The target is Mediator of RNA polymerase II transcription subunit 20 from Strongyloidea, possibly a single domain of it.

Target sequence: MGVSWVFEHDKSAKEVERLLEGGGAEQIGTFTVDCLPYIPNDKLTGVEYRLRDFVIRVGTASQVTTAKGVIVEAIIFVEYEPSQLAVQSVHMMTEMMQMFFPQYADNKPDVINKTSPEPYSALDTMYQYLMIFRRMRKKA

Starting minibinder sequence: STSKMTIFEVPIKEDDDIDDIKELVRKVEALASKHVRINVAVDDYYVNILAQMYVEEPLKEDAEVWKRAEKAHDETVAKVIGLIKEFLAKR

This is the structural model for those sequences.
């Protein structure tokens, strides 16, 4: 379980893939995120990369068959104390974001900026995805 | 190898029985297994359910482990859908 920064990108998935590969990321697989039921199916599919201590997912989000945008999730995995990991993981993640995605690096998710002693959980990642999917649904 | 994550949004109505919501959460959380992690968050508008495919050593595990994990994830998703339908049918 890692700490994630999930965001929309205004360029194509292929352009993001080229950026990551040029920066030394290696493709390690594919991924799918589905958001069900009751709403036309939101689906994100794409490619996973390994870059040092990060796994980076790049995919195209769609509603049914309509492409809605590109989503990137950067995940950091570290084996330190959970509360101490949150602080150091945020610094490492911010540096990676500044290097590869500087236009988005100032827009940290609230869950990454928390000063609370609560450890990061999978629900924090889920809500980052939900915020984006819900916003995409409103834009029609 | 393909990793999978499924998020469910179950809308909450004002007249839903709180005990039915708690039962849905309990039953869904009980579906967690070796290859499937389950997390549930209830907010004012939704029961939000996260099912994640889990592999202990993703870079080292062979294709058979990945195939079992994907099957477990898909089966768990089907069970979650069934529980959601049962919950909605009580309305």
């Amino acid at each position: 379980m890692g700490v994630s920064w999930v965001f929309e990108h205004d360029k194509s998935a292929k352009e993001v893939e080229r950026l990551l590969e040029g920066g030394g990321a290696e493709q390690i697989g594919t991924f799918t995120v589905d958001c069900l039921p009751y709403i036309p199916n939101d689906k994100l599919t794409g490619v996973e990369y390994r870059l040092r201590d990060f796994v980076i997912r790049v995919g195209t989000a769609s509603q049914v068959t309509t492409a809605k945008g590109v989503i990137v999730e950067a995940i950091i995995f570290v084996e330190y104390e959970p509360s101490q990991l949150a602080v150091q993981s945020v610094h490492m993640m911010t540096e990676m974001m500044q290097m590869f995605f500087p236009q988005y690096a100032d827009n940290k998710p609230d869950v990454i900026n928390k000063t609370s002693p609560e450890p990061y959980s999978a629900l924090d990642t889920m809500y980052q995805y939900l915020m984006i999917f819900r916003r995409m649904r409103k834009k029609a | 190898s393909t990793s999978k994550m499924t998020i469910f949004e179950v809308p909450i109505k004002e007249d839903d029985d709180i005990d039915d919501i708690k039962e849905l959460v309990r039953k869904v959380e009980a579906l967690a297994s070796k290859h499937v992690r389950i997390n549930v968050a209830v907010d004012d508008y939704y029961v939000n359910i996260l099912a994640q495919m889990y592999v202990e050593e993703p870079l080292k595990e062979d294709a058979e482990v990945w195939k079992r994990a994907e099957k477990a994830h898909d089966e768990t998703v089907a069970k979650v859908i069934g529980l959601i339908k049962e919950f909605l049918a009580k309305r």

All structures and binding effects here are computed, not measured.

Problem. The first baseline is the starting design, whose R37, on strand 2, grazes the target's M1. Is the R37Y mutant predicted to gain or lose affinity?

Solution. Neither. The tyrosine finds no lasting contact, and binder P11 leaves target Y38. The arginine probably contributed little. The baseline changes only when a mutant improves on it, so R37 stays.

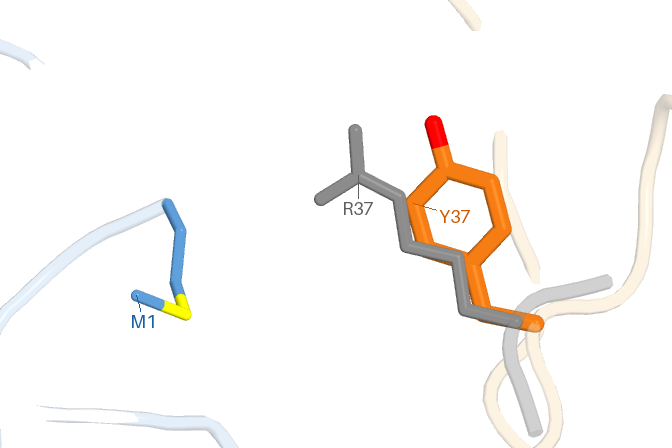
R37Y near target M1, with the old side chain gray, the new one orange and target residues blue. Only one of the repeated predictions is pictured each time, with dashes for its possible hydrogen bonds; the discussion ignores those that don't recur across predictions.

Problem. Binder T6, on strand 1, rests against target L36. Would T6V be a stronger or weaker candidate?

Solution. Neither; it is predicted to be equivalent. Valine touches target D34 and L36, while binder P11 again leaves target Y38. Both side chains are branched and suit a strand, so the hydroxyl seems dispensable.

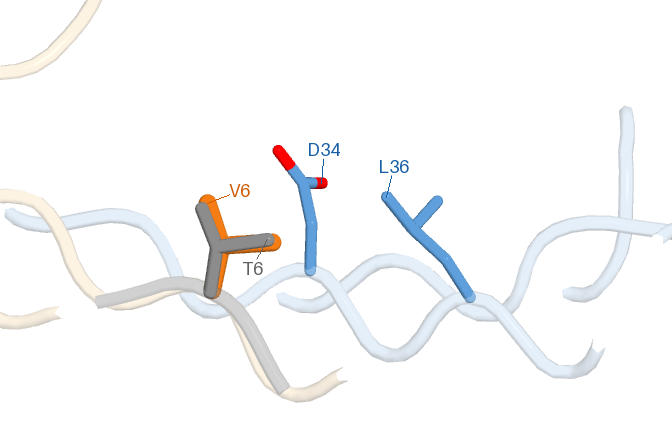
T6V beside target D34 and L36.

Problem. Binder I7, on strand 1, pairs its backbone with target D34 and L36 and packs against C35, M126 and L130. Could one order I7Y without expecting to lose binding?

Solution. No, predicted binding drops. Tyrosine keeps those contacts and adds target V33 and Y129, but binder A41 and D43 lose target Y127, and binder N48 loses target L130. The bulky ring may push the neighboring strands away from the target's helix.

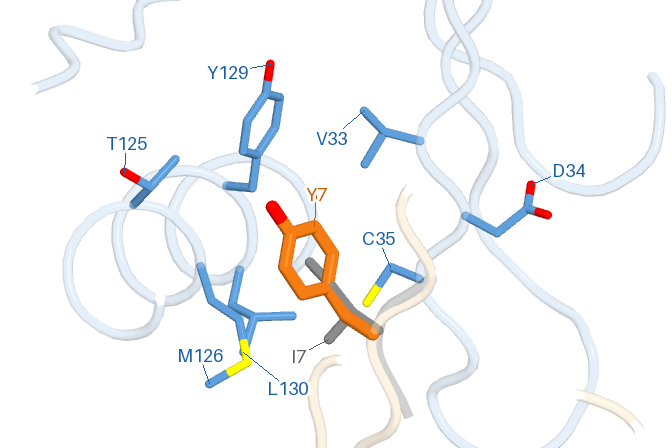
I7Y among target V33, C35, M126, Y129 and L130.

Problem. Binder N48, on strand 3, lies against target M126, Y127 and L130 and hydrogen-bonds to Y127 and R134. Which better describes N48F, a stronger or a weaker binder?

Solution. A stronger one, as modelled, and it becomes the baseline. Phenylalanine covers the same three residues without the hydrogen bonds. Binder A41 and D43 lose target Y127, and binder P11 loses target Y38. A ring probably suits this largely hydrophobic patch enough to outweigh those losses.

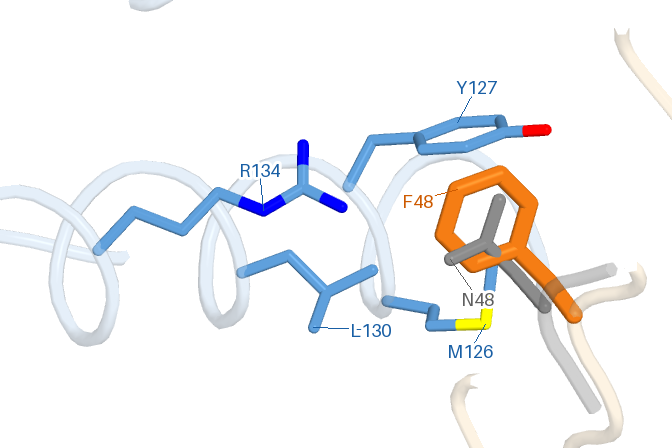
N48F with target M126, Y127, L130 and R134.

Problem. Binder D43, in a loop, now has no stable target contact. Would you expect D43E to help engagement?

Solution. No, predicted engagement is unaffected. The longer side chain hydrogen-bonds to target Y127, but such a bond may gain little over bonding to water.

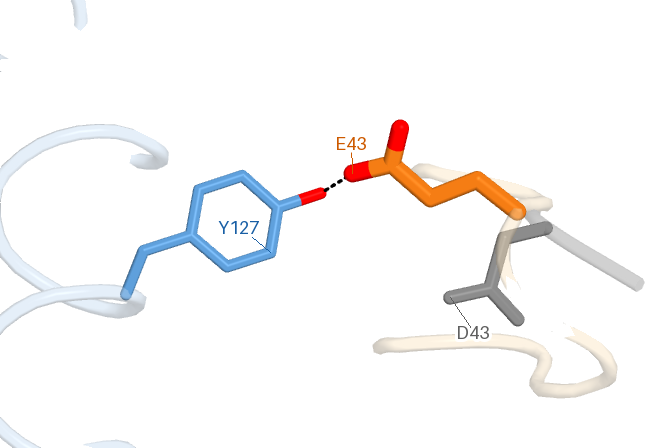
D43E near target Y127.

Problem. Binder I7 still pairs with target D34 and L36 and nestles against C35, M126 and L130. Does I7D gain or lose predicted affinity?

Solution. It loses a great deal, and the model cannot place the binder reliably. Burying a charge among hydrophobic residues is the likely cost. Together with I7Y, this suggests a site selective for both size and nonpolar character.

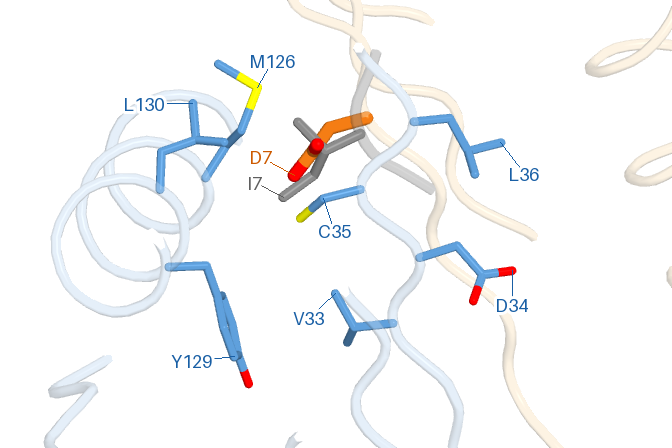
I7D with target C35, M126 and L130.

Problem. Binder L59, in a loop, has no persistent target contact in the baseline. Would L59T be a stronger or weaker candidate?

Solution. Equivalent, by prediction. Threonine brushes target R50, and binder F48 picks up target R134. This loop position seems peripheral.

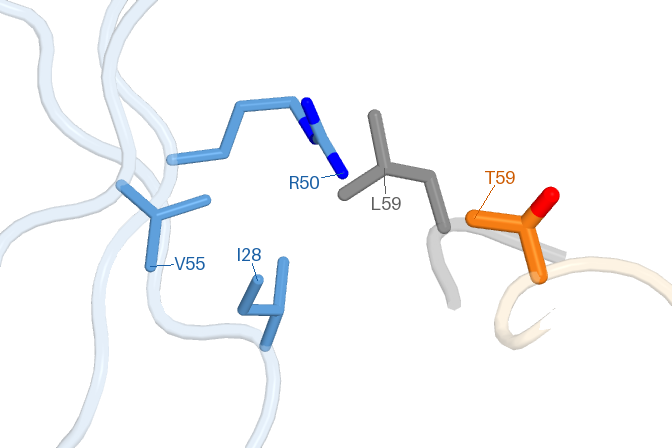
L59T near target I28, R50 and V55.

Problem. Binder A41, on strand 2, sits against target L123. Could one order A41E and expect to retain binding?

Solution. No, computed binding falls. Glutamate keeps target L123 and both packs against and hydrogen-bonds to Y127, while binder L59 regains target I28. The added contacts do not explain the loss; the larger, charged side chain may fit poorly here.

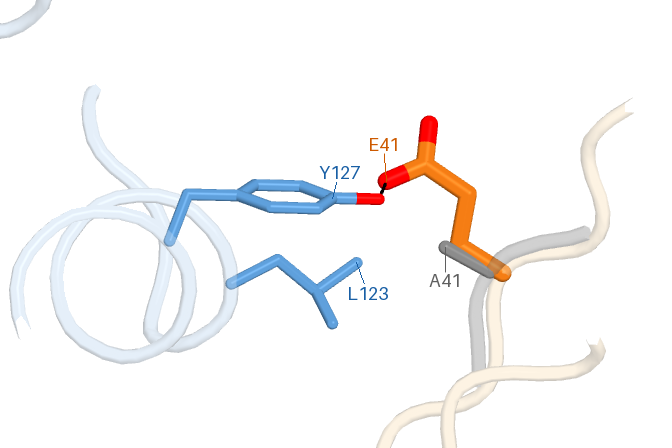
A41E beside target L123 and Y127.

Problem. Binder E9, on strand 1, touches target L130 and forms salt bridges with R134 and R137. Is E9I better described as a stronger or a weaker binder?

Solution. Weaker, the model predicts. Isoleucine touches target C35 and makes a backbone hydrogen bond with L36, but both salt bridges vanish, and binder F48 loses target Y127. The two arginines probably need an acidic partner.

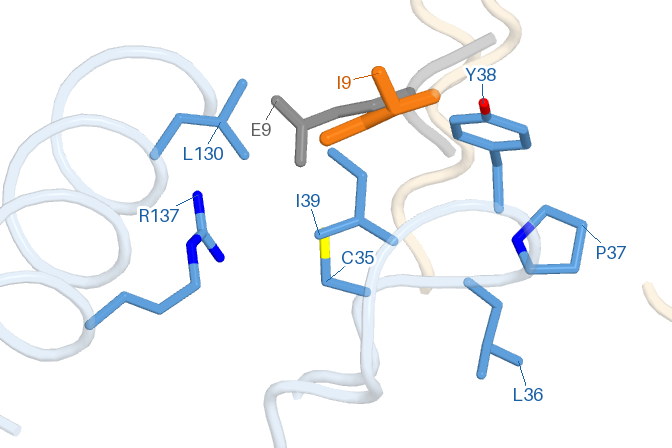
E9I with target C35, L36, L130 and R137.

Problem. Binder L88, on helix 2, makes no steady contact with the target in the baseline. Would you expect L88Q to help engagement?

Solution. Yes, it is predicted to help, and the baseline becomes N48F+L88Q. Glutamine only skims target Y38, too little to explain the gain. A polar side chain may simply suit this peripheral position better.

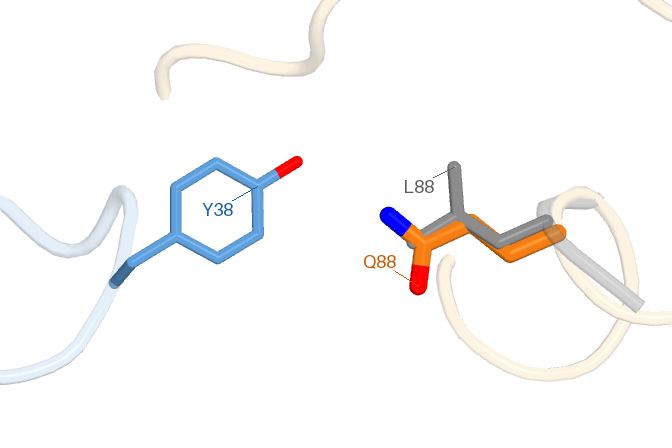
L88Q near target Y38.

Problem. Binder A41 still rests on target L123. Does A41I gain or lose predicted affinity?

Solution. It loses affinity in the model. Isoleucine touches only target L123, and binder F48 loses target Y127. Since charged and nonpolar replacements both fare worse, limited room is the likelier explanation.

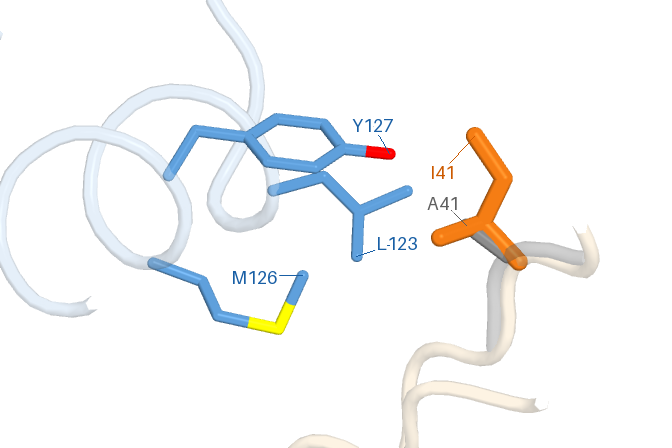
A41I with target L123, M126 and Y127.

Problem. Binder N39, on strand 2, also lies against target L123. Would N39S be a stronger or weaker candidate?

Solution. Neither, by prediction. Serine keeps that contact, and binder L59 meets target I28. The amide appears unnecessary.

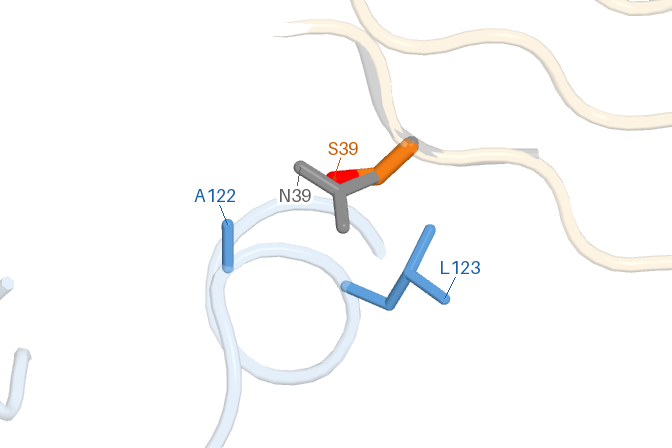
N39S beside target A122 and L123.

Problem. Binder Y54, in a loop, has no regular contact with the target. Could one order Y54H without expecting to lose binding?

Solution. Yes, predicted binding holds steady. Histidine makes no lasting contact either, which probably explains the tolerance. Elsewhere, binder Y46 gains a hydrogen bond to target Y38.

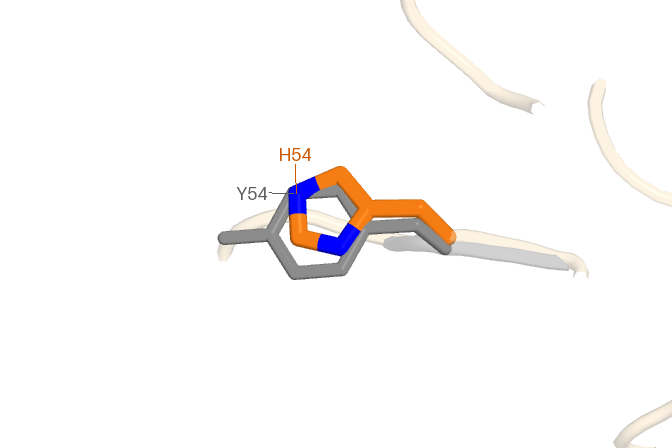
Y54H, with no target residue close enough to be drawn.

Problem. Binder F8, on strand 1, leans on target L36. Which better describes F8A, a stronger or a weaker binder?

Solution. Neither; modelled binding is equivalent. Alanine hardly reaches target L36. Binder E9 loses target C35 and the R137 salt bridge but hydrogen-bonds to target Y38. The ring seems dispensable, and E9 may manage with one arginine partner.

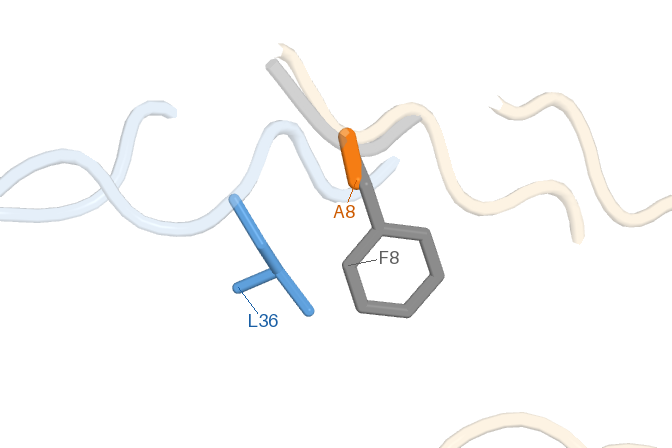
F8A beside target L36.

Problem. Binder S3, on strand 1, pairs its backbone with target T30 and T32 and hydrogen-bonds to R57. Would you expect S3T to help engagement?

Solution. No, computed engagement is unaffected. Threonine loses the bond to target R57 but keeps the backbone pairing, which is probably what counts.

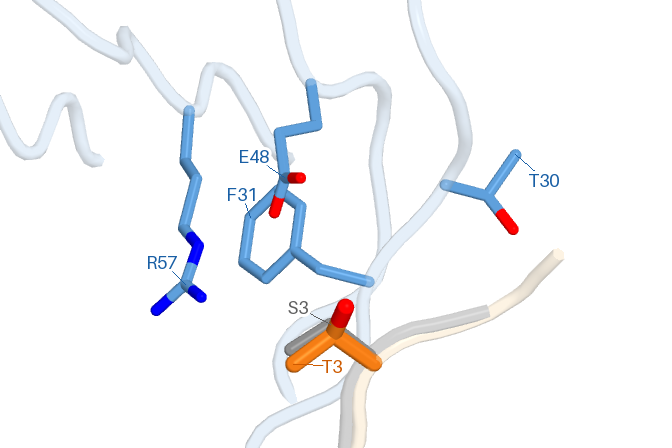
S3T with target T30, F31, E48 and R57.

Problem. Binder S3 thus remains, bonded to target T30, T32 and R57. Does S3N gain or lose predicted affinity?

Solution. Neither. Asparagine also keeps the backbone bonds and drops target R57, supporting the view that this side-chain bond is optional.

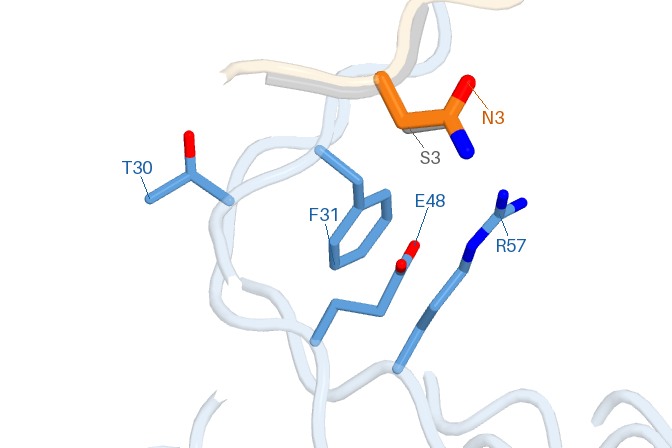
S3N with target T30, F31, E48 and R57.

Problem. Binder R37 still makes only glancing contact with target M1. Would R37F be a stronger or weaker candidate?

Solution. It is predicted to be equivalent. Like tyrosine, phenylalanine finds no stable partner, suggesting that a ring has little to grip here.

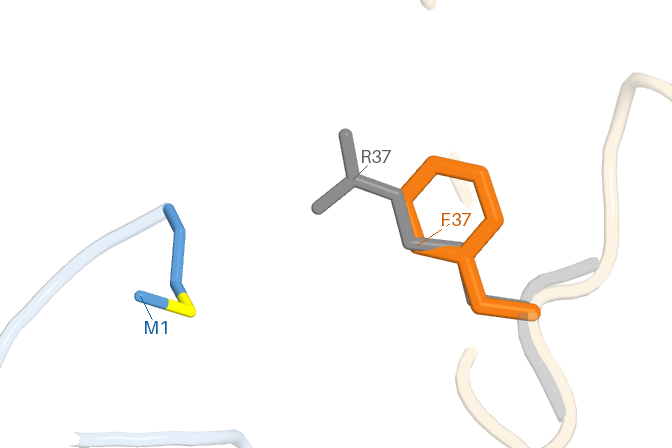
R37F near target M1.

Problem. Binder M5, on strand 1, pairs its backbone with target T32 and D34 and packs against V33 and Y129. Could one order M5Y and expect to retain binding?

Solution. No, predicted binding drops. Tyrosine keeps the pairing and target V33, and hydrogen-bonds to the backbone of target M126. However, it loses target Y129, and binder S3 loses target R57. Flexible methionine probably fits between the target's strand and helix better than a rigid ring.

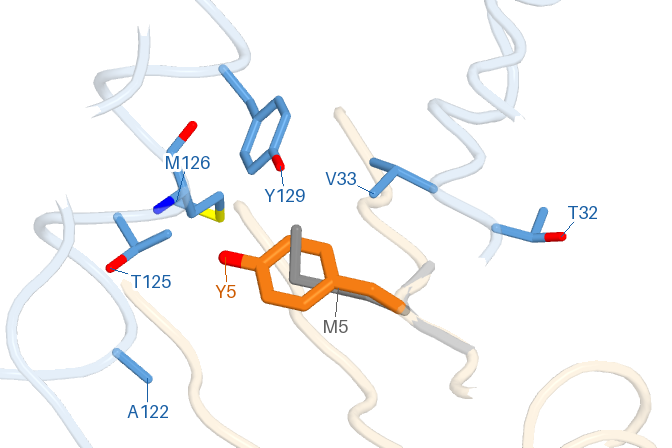
M5Y among target V33, M126 and Y129.

The best design is N48F+L88Q, with a confidently modelled interface and predicted binding far better than the start.

Final sequence: STSKMTIFEVPIKEDDDIDDIKELVRKVEALASKHVRINVAVDDYYVFILAQMYVEEPLKEDAEVWKRAEKAHDETVAKVIGLIKEFQAKR

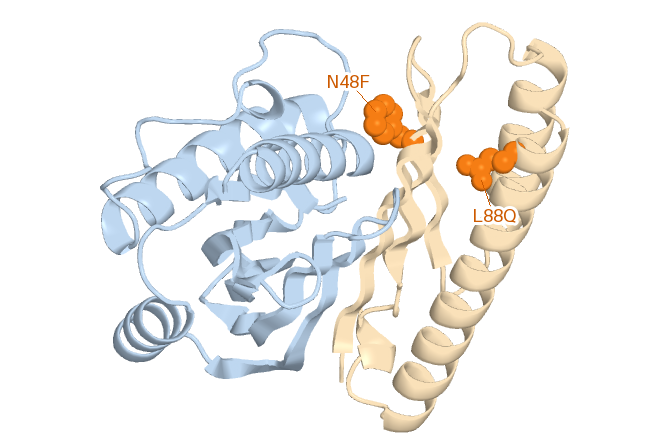
The final complex, with the target pale blue, the binder pale orange and the substituted side chains F48 and Q88 as orange spheres.

The predictions favor a binder whose first strand pairs, through positions 1, 3, 5 and 7, with the target's backbone from T30 to L36. Along that strand, they favor flexible methionine at 5 against target V33 and Y129, medium-sized hydrophobic isoleucine at 7 against target C35, M126 and L130, and an acid at 9 facing target R134 and R137.

Over the target's helix, they favor phenylalanine at binder position 48, covering target M126, Y127 and L130, and small alanine at 41, against target L123. Binder L50 also contacts this helix but is untested. Glutamine is preferred to leucine at binder position 88, for unclear reasons, while positions 3, 6, 8, 37, 39, 43, 54 and 59 tolerate the substitutions tried.

The predictions argue against tyrosine at binder positions 5 or 7, larger side chains at 41, replacing the acid at 9 with a hydrophobic residue and, most strongly, aspartate at 7.